Q: The target is the toxin Res from Pseudomonas putida: MILWRISAYADLSGTGGLRVSGRWHQAGRPVVYAATSPPGAMLEVLVHLEIDPEDFPTTMRLLRIELPDTVSQAQLPALQPGWSAQPELTRTLGNRFLDDCSALLLPVPSAIMPSTTNYLFNPRHPQAQSAKIQVEDFTPDSRLF

The starting design is a 77-residue minibinder: GPNMTYKEASDFAIEILDTLKEKRGLRTAREFLKVLNSKESLIQDIEYKGVKFGDLSDDDQELVKLAMRDIILDIIQ

This is the structural model for those sequences.
């Protein structure tokens, strides 16, 4: 399976998660957020940026993450409507996945794009070593900003 | 150009993020980006290895802020 990520760091250590909380984790945990396509990864970054195209960091890379199809996946419980406005709920669920460390991946719905699945990747899981990263340079089209 | 390396700037950036978290209760990428974009006064007195951010050269300050954005954007997805 192939996952995609935009990051300045060409590794899957997820150490930003130690410092900063996301939708699906409270700070203090390594975690990697990933999308199923390059446009999906870009969309997730764009909704948090209020910058001109020339201010997009030149350090950002497009990562292609290759995983065996046999890696373990956890599963969220059914989510009620309005879950995307409940960061305490989504962080509790993601924290549990990361802390339990029983699977490599957790499929999660995008809060931004309907019918879209993103993934949490747990760097502490033994199967994390199976990942292969290819770095692709890209320059975002200026019309995206 | 900057006198510090990107690794040194990244270590300074981590100290700033940890301090903002501890002293101001900031937790999310959105909160940290707001400081960088509109509240730089909150980081002027933050120290790493005895050096205040506000006492860095302009080029070193920009390198530290770049590293902060890199760390913050690393988890937005």

How does it sit on the target?

A: Its first helix meets target Tyr9 and Arg19, while a loop and the second helix lie against Ser21 and Val20. The fourth helix and tail cover a patch that includes target Arg5, His25, Val45 and Met60. All structures and outcomes here come from prediction, with no affinity measured. Each variant is compared with the reference, the best design so far.

Q: What happens with Asp74→Tyr and Ile75→Phe together?

A: In the fourth helix, Asp74 forms a salt bridge with target Arg5 and a hydrogen bond with Ser7, while Ile75 touches target Gly16, Val20 and His25. The pair brings a large predicted loss. No reliable pose emerges. Two aromatic rings may crowd the site, but neither edit can be blamed alone.

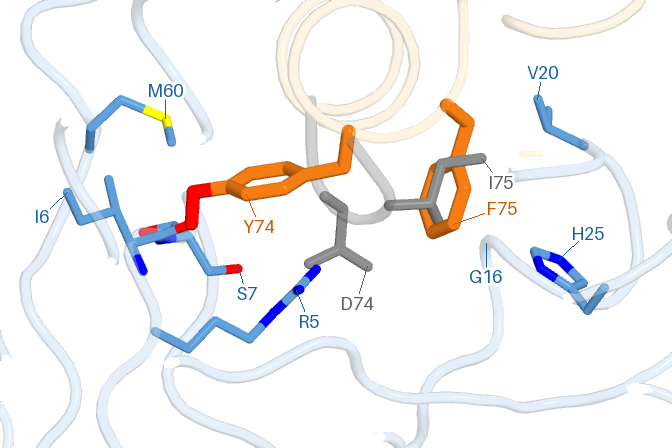
Asp74→Tyr and Ile75→Phe near target Arg5, Ser7 and Val20, with old side chains gray, new ones orange and target residues blue. The close-ups each come from a single predicted structure, whose polar contacts are dashed; the text follows the consensus of the predictions, so the two can differ.

Q: And Ala29→Pro with Arg30→Glu?

A: In the second helix, Ala29 grazes target Val20 and Ser21, and Arg30 has no lasting contact. This is computed to be slightly favorable and becomes the reference. Pro29 rests on target Val20, Glu30 hydrogen-bonds to target His48, and binder Leu33 also meets that histidine. Either edit could be responsible.

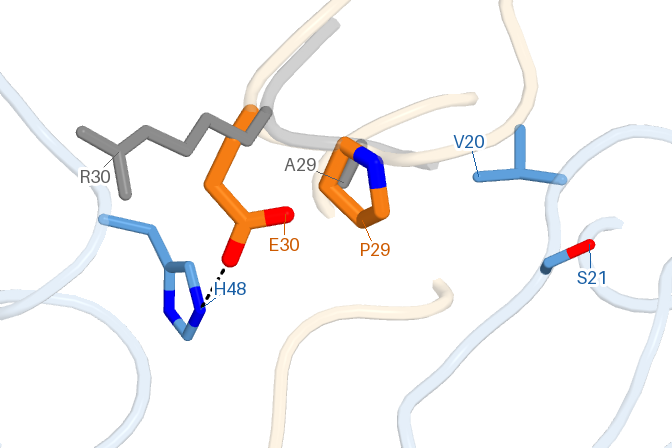
Ala29→Pro and Arg30→Glu beside target Val20, Ser21 and His48.

Q: What about Ile71→Trp with Ile76→Glu?

A: Ile71, in the fourth helix, brushes target Tyr9 and Arg19; the tail's Ile76 touches target Val45 and His48. The variant is predicted to bind more weakly. Trp71 hydrogen-bonds to target Tyr9, but Glu76 leaves His48 and lies against target Glu44. Those like charges may repel, though the edits are not separated.

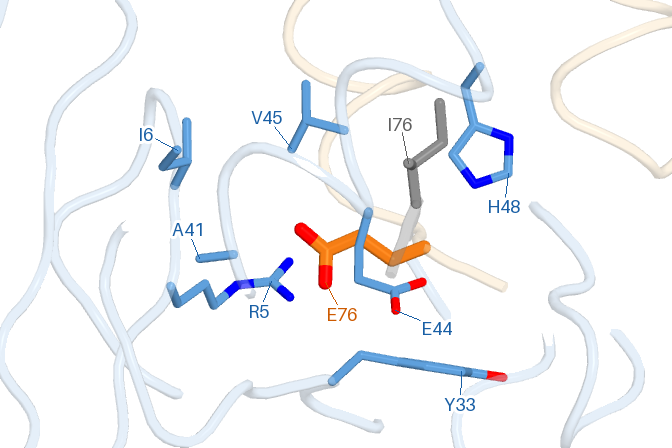
Ile76→Glu among target Tyr33, Glu44, Val45 and His48.

Q: How does Asp74→Gln fare?

A: Besides bonding to target Arg5 and Ser7, Asp74 touches Tyr9 and hydrogen-bonds to the Gly16 backbone. The edit is predicted to be neutral. Gln74 loses the salt bridge and the bonds to Ser7 and Gly16, but keeps its backbone bond to Arg5. The charge seems dispensable, perhaps because neighboring residues gain contacts.

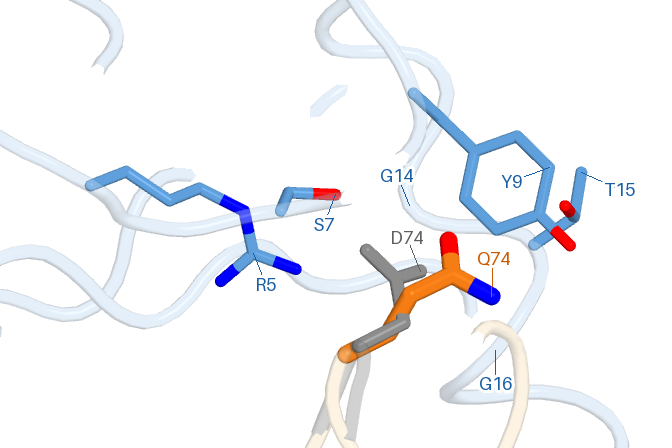
Asp74→Gln with target Arg5, Ser7, Tyr9 and Gly16.

Q: What does Asp18→Tyr do?

A: Asp18, in the first helix, has only marginal contact with target Arg19 in the reference. By the model, this variant is less likely to bind. Its placement is uncertain, but a small acid plausibly suits the nearby arginine better than a bulky ring.

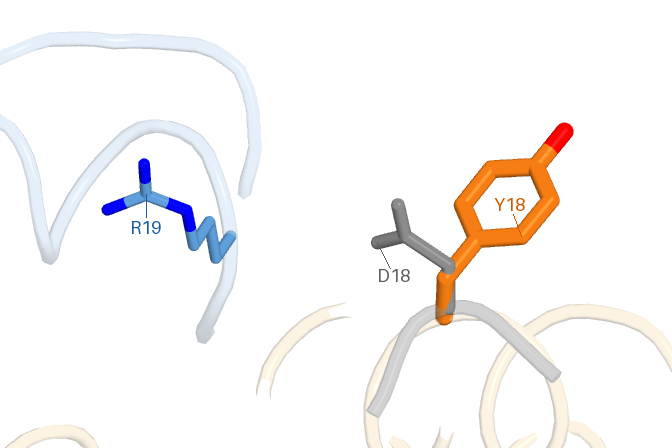
Asp18→Tyr beside target Arg19.

Q: And Asp74→Leu?

A: This replaces the aspartate bonded to target Arg5, Ser7 and Gly16, and is computed to be strongly unfavorable. The binder cannot be placed reliably. Since glutamine is tolerated, the likely problem is a branched, nonpolar side chain among polar partners.

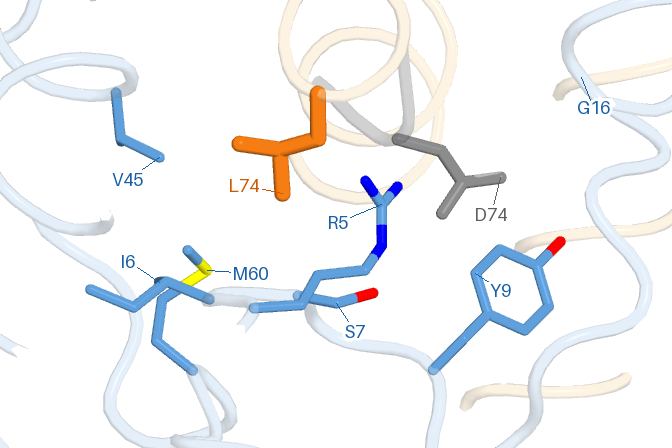
Asp74→Leu near target Arg5, Ser7 and Gly16.

Q: What about Gln77→Lys?

A: Gln77 ends the tail, against target Tyr33. Predicted binding is about unchanged. Lys77 hydrogen-bonds to the backbone of target Ile6 and touches Ser7 and Val45, but its charge sits close to target Arg5, which may cancel any benefit.

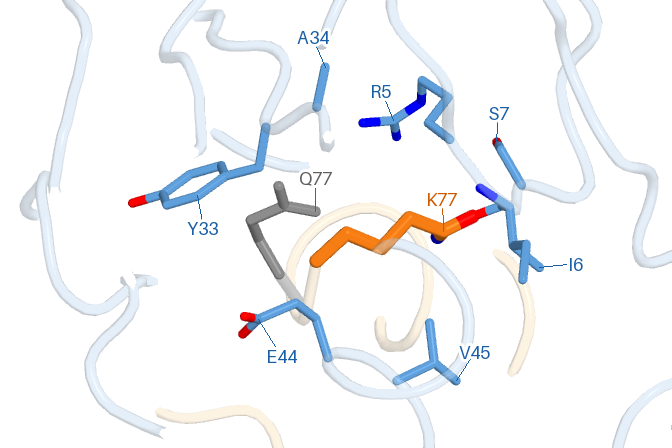
Gln77→Lys among target Arg5, Ile6, Tyr33 and Val45.

Q: How does Arg27→Lys compare?

A: Arg27, in the loop, shares a backbone-to-backbone hydrogen bond with target Ser21. The edit gives a predicted loss. That bond survives, while binder Tyr6 and Asp70 lose contacts with target Tyr9. The local contacts do not explain the result.

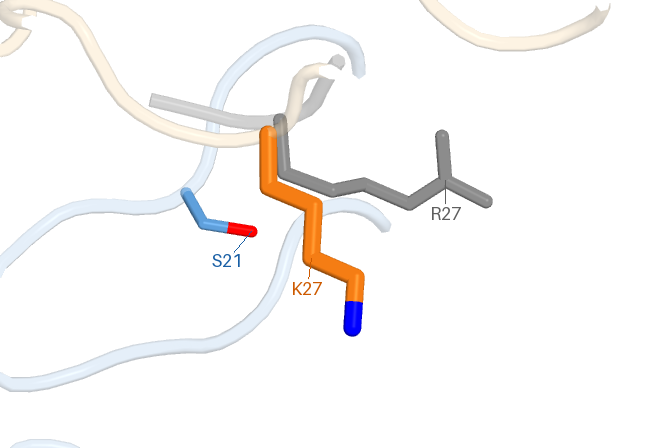
Arg27→Lys beside target Ser21.

Q: What of Pro29→Asn with Asp70→Met?

A: Pro29 touches target Val20. Asp70, in the fourth helix, lies against target Ala8 and Tyr9 and hydrogen-bonds to Thr59. Together the edits are predicted to be highly deleterious, leaving no dependable pose. Methionine probably cannot replace the Thr59 bond, but losing the proline may also matter.

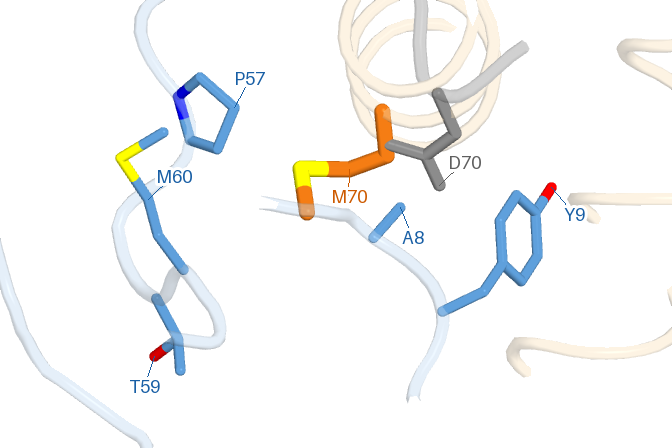
Asp70→Met near target Ala8, Tyr9 and Thr59.

Q: And Asn37→Arg?

A: Asn37, in the second helix, just reaches target Glu50 and Ile51. There is no clear predicted gain or loss. Arg37 forms a salt bridge with Glu50, but binder Lys21 loses its bond to the target Arg19 backbone and Leu33 leaves target His48, possibly an even trade.

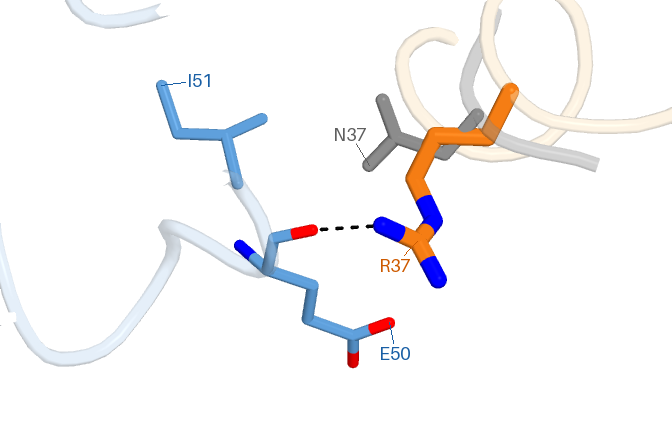
Asn37→Arg with target Glu50 and Ile51.

Q: What happens with Leu73→Val?

A: Leu73, in the fourth helix, nestles against target Leu49 and Met60. The variant is predicted to bind more weakly. Val73 keeps both partners and adds target Val45, but binder Glu30, Leu33 and Ile76 lose packing contacts. The shorter side chain may change how the binder seats, and valine generally suits helices less well.

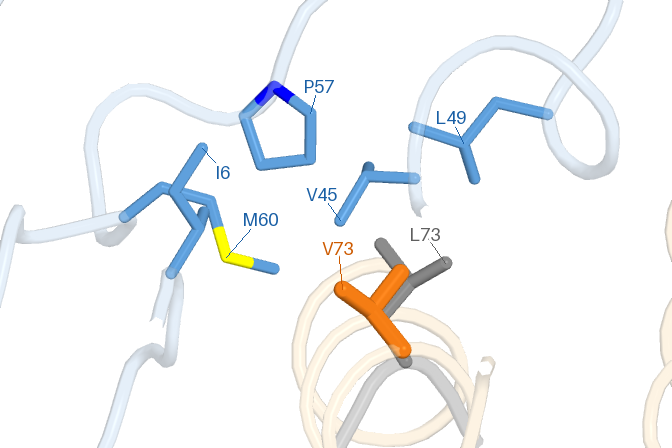
Leu73→Val among target Val45, Leu49 and Met60.

Q: How about Asp70→Phe?

A: Asp70 supplies the hydrogen bond to target Thr59, next to Ala8 and Tyr9. This variant is far less likely to bind, by the model, and its pose is unresolved. Here the cost belongs to position 70 alone, presumably through excess bulk, the missing bond, or both.

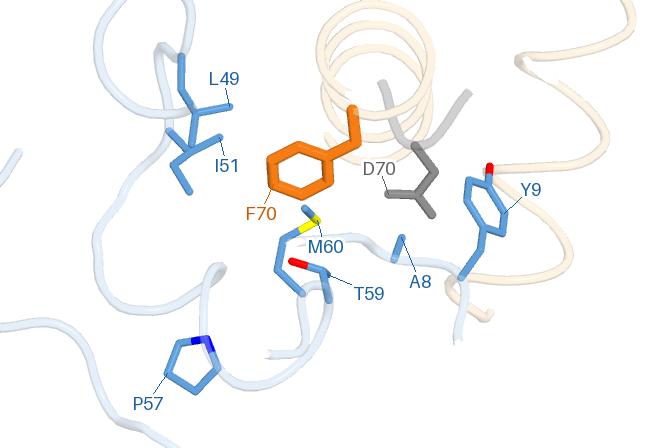
Asp70→Phe near target Ala8, Tyr9 and Thr59.

Q: What do Lys7→Glu and Leu73→Phe do together?

A: Lys7, in the first helix, has no persistent target contact, while Leu73 touches target Leu49 and Met60. The pair is computed to be neutral. Glu7 also stays free, and Phe73 keeps leucine's partners, suggesting that this hydrophobic patch has room for a ring.

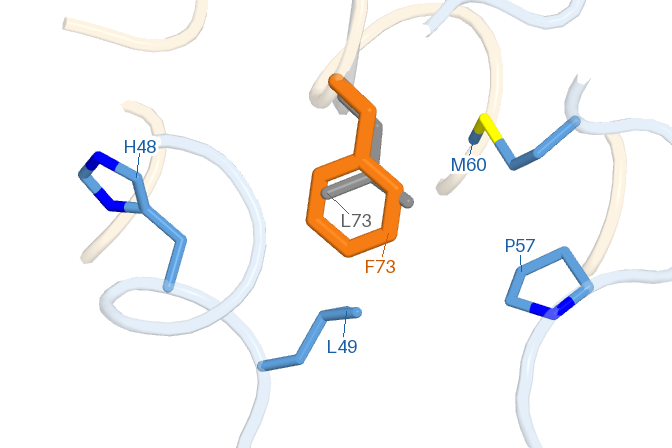
Leu73→Phe with target Leu49, Pro57 and Met60.

Q: And Ile14→Gln?

A: Ile14, in the first helix, leans on target Arg19. The edit is predicted to be deleterious. Gln14 keeps that contact and adds a hydrogen bond, but binder Lys21 loses its bond to the same arginine's backbone. A nonpolar surface may suit the arginine's carbon chain better.

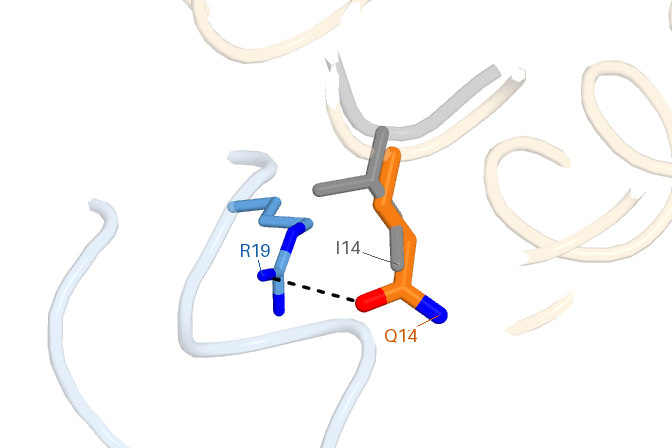
Ile14→Gln beside target Arg19.

Q: What about Ile75→Val?

A: Ile75 sits against target Gly16, Gly17, Val20 and His25. The result is a predicted gain, and this variant becomes the reference. Val75 keeps all those partners except Gly17, and binder Asp74 now nestles against target Gly16. Trimming a methyl group may let the helix settle closer.

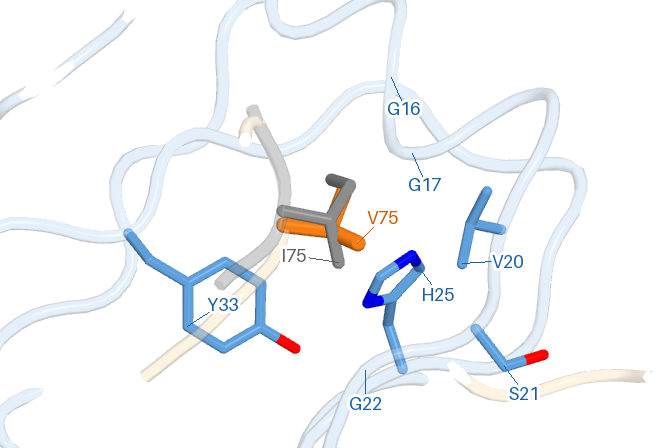
Ile75→Val among target Gly16, Gly17, Val20 and His25.

Q: How does Arg27→Asp fare?

A: In this reference, Arg27 holds its backbone bond to target Ser21 but lies near the like-charged target Arg91. The variant is predicted to bind more tightly and becomes the reference. Asp27 keeps the backbone bond, adds a side-chain hydrogen bond to Ser21 and forms a salt bridge with Arg91. Repulsion probably turns into attraction, which lysine could not offer.

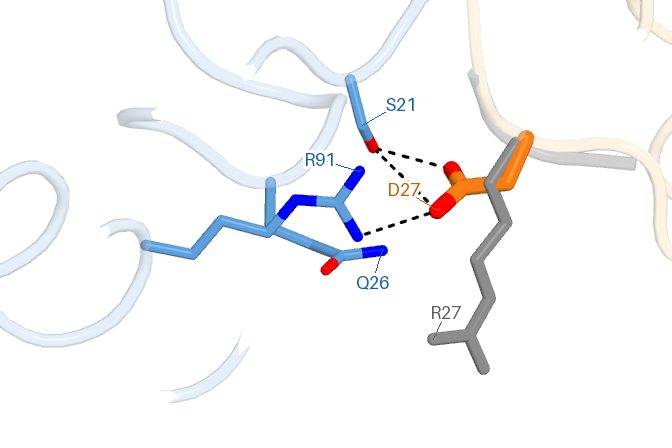
Arg27→Asp with target Ser21 and Arg91.

Q: And Ile76→Leu?

A: Ile76 now touches target His48. The edit makes little predicted difference, so isoleucine stays. Leu76 reaches both His48 and Val45 on the target, while binder Gln77 shifts toward target Arg23. Either aliphatic shape appears to fit.

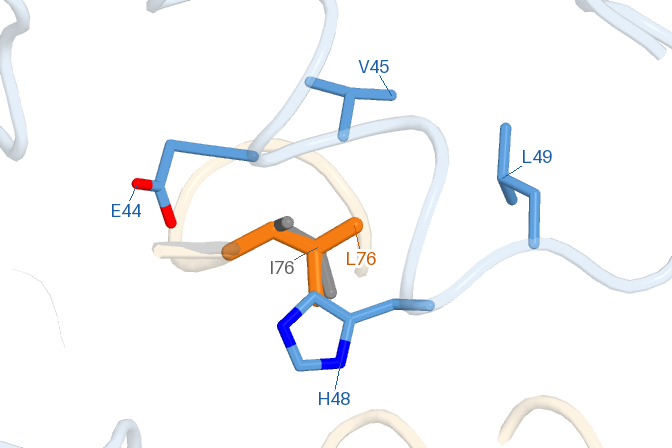
Ile76→Leu beside target Val45 and His48.

Q: Which design ranks best overall?

A: The one carrying Arg27→Asp, Ala29→Pro, Arg30→Glu and Ile75→Val: GPNMTYKEASDFAIEILDTLKEKRGLDTPEEFLKVLNSKESLIQDIEYKGVKFGDLSDDDQELVKLAMRDIILDVIQ

It shows a large predicted gain over the start, with moderate confidence in the modelled interface.

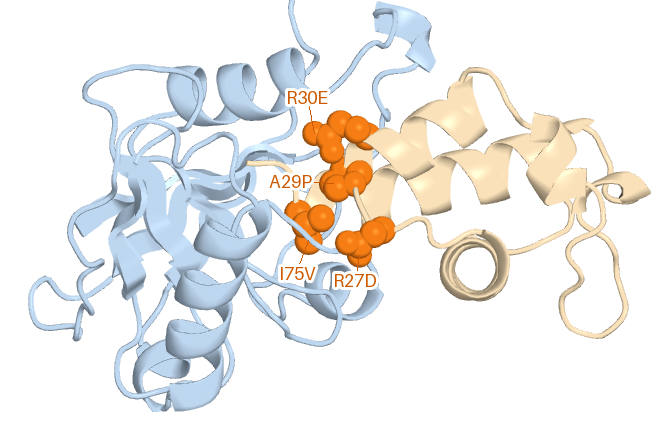
The final complex, with the target pale blue, the binder pale orange and side chains that differ from the start as orange spheres.

Q: What does this target want from a binder?

A: The predictions favor a fourth helix that combines polar anchors with well-sized hydrophobic residues. Binder position 70 suits aspartate, bonded to target Thr59. Position 74 needs a polar side chain near target Arg5, either aspartate or glutamine. Position 73 accepts leucine or phenylalanine against target Leu49 and Met60, and position 75 does best with compact valine beside target Gly16 and Val20. In the tail, isoleucine and leucine serve equally at 76.

Elsewhere, they favor binder Ile14 and Asp18 around target Arg19, an acid at 27 facing target Arg91 and, slightly, Pro29 with Glu30 against target Val20 and His48.

They argue most strongly against phenylalanine at 70 and leucine at 74, and also against valine at 73, glutamine at 14, tyrosine at 18 and a positive charge at 27. An extra hydrogen bond or salt bridge does not by itself ensure a predicted gain, so it should be weighed against the contacts lost elsewhere.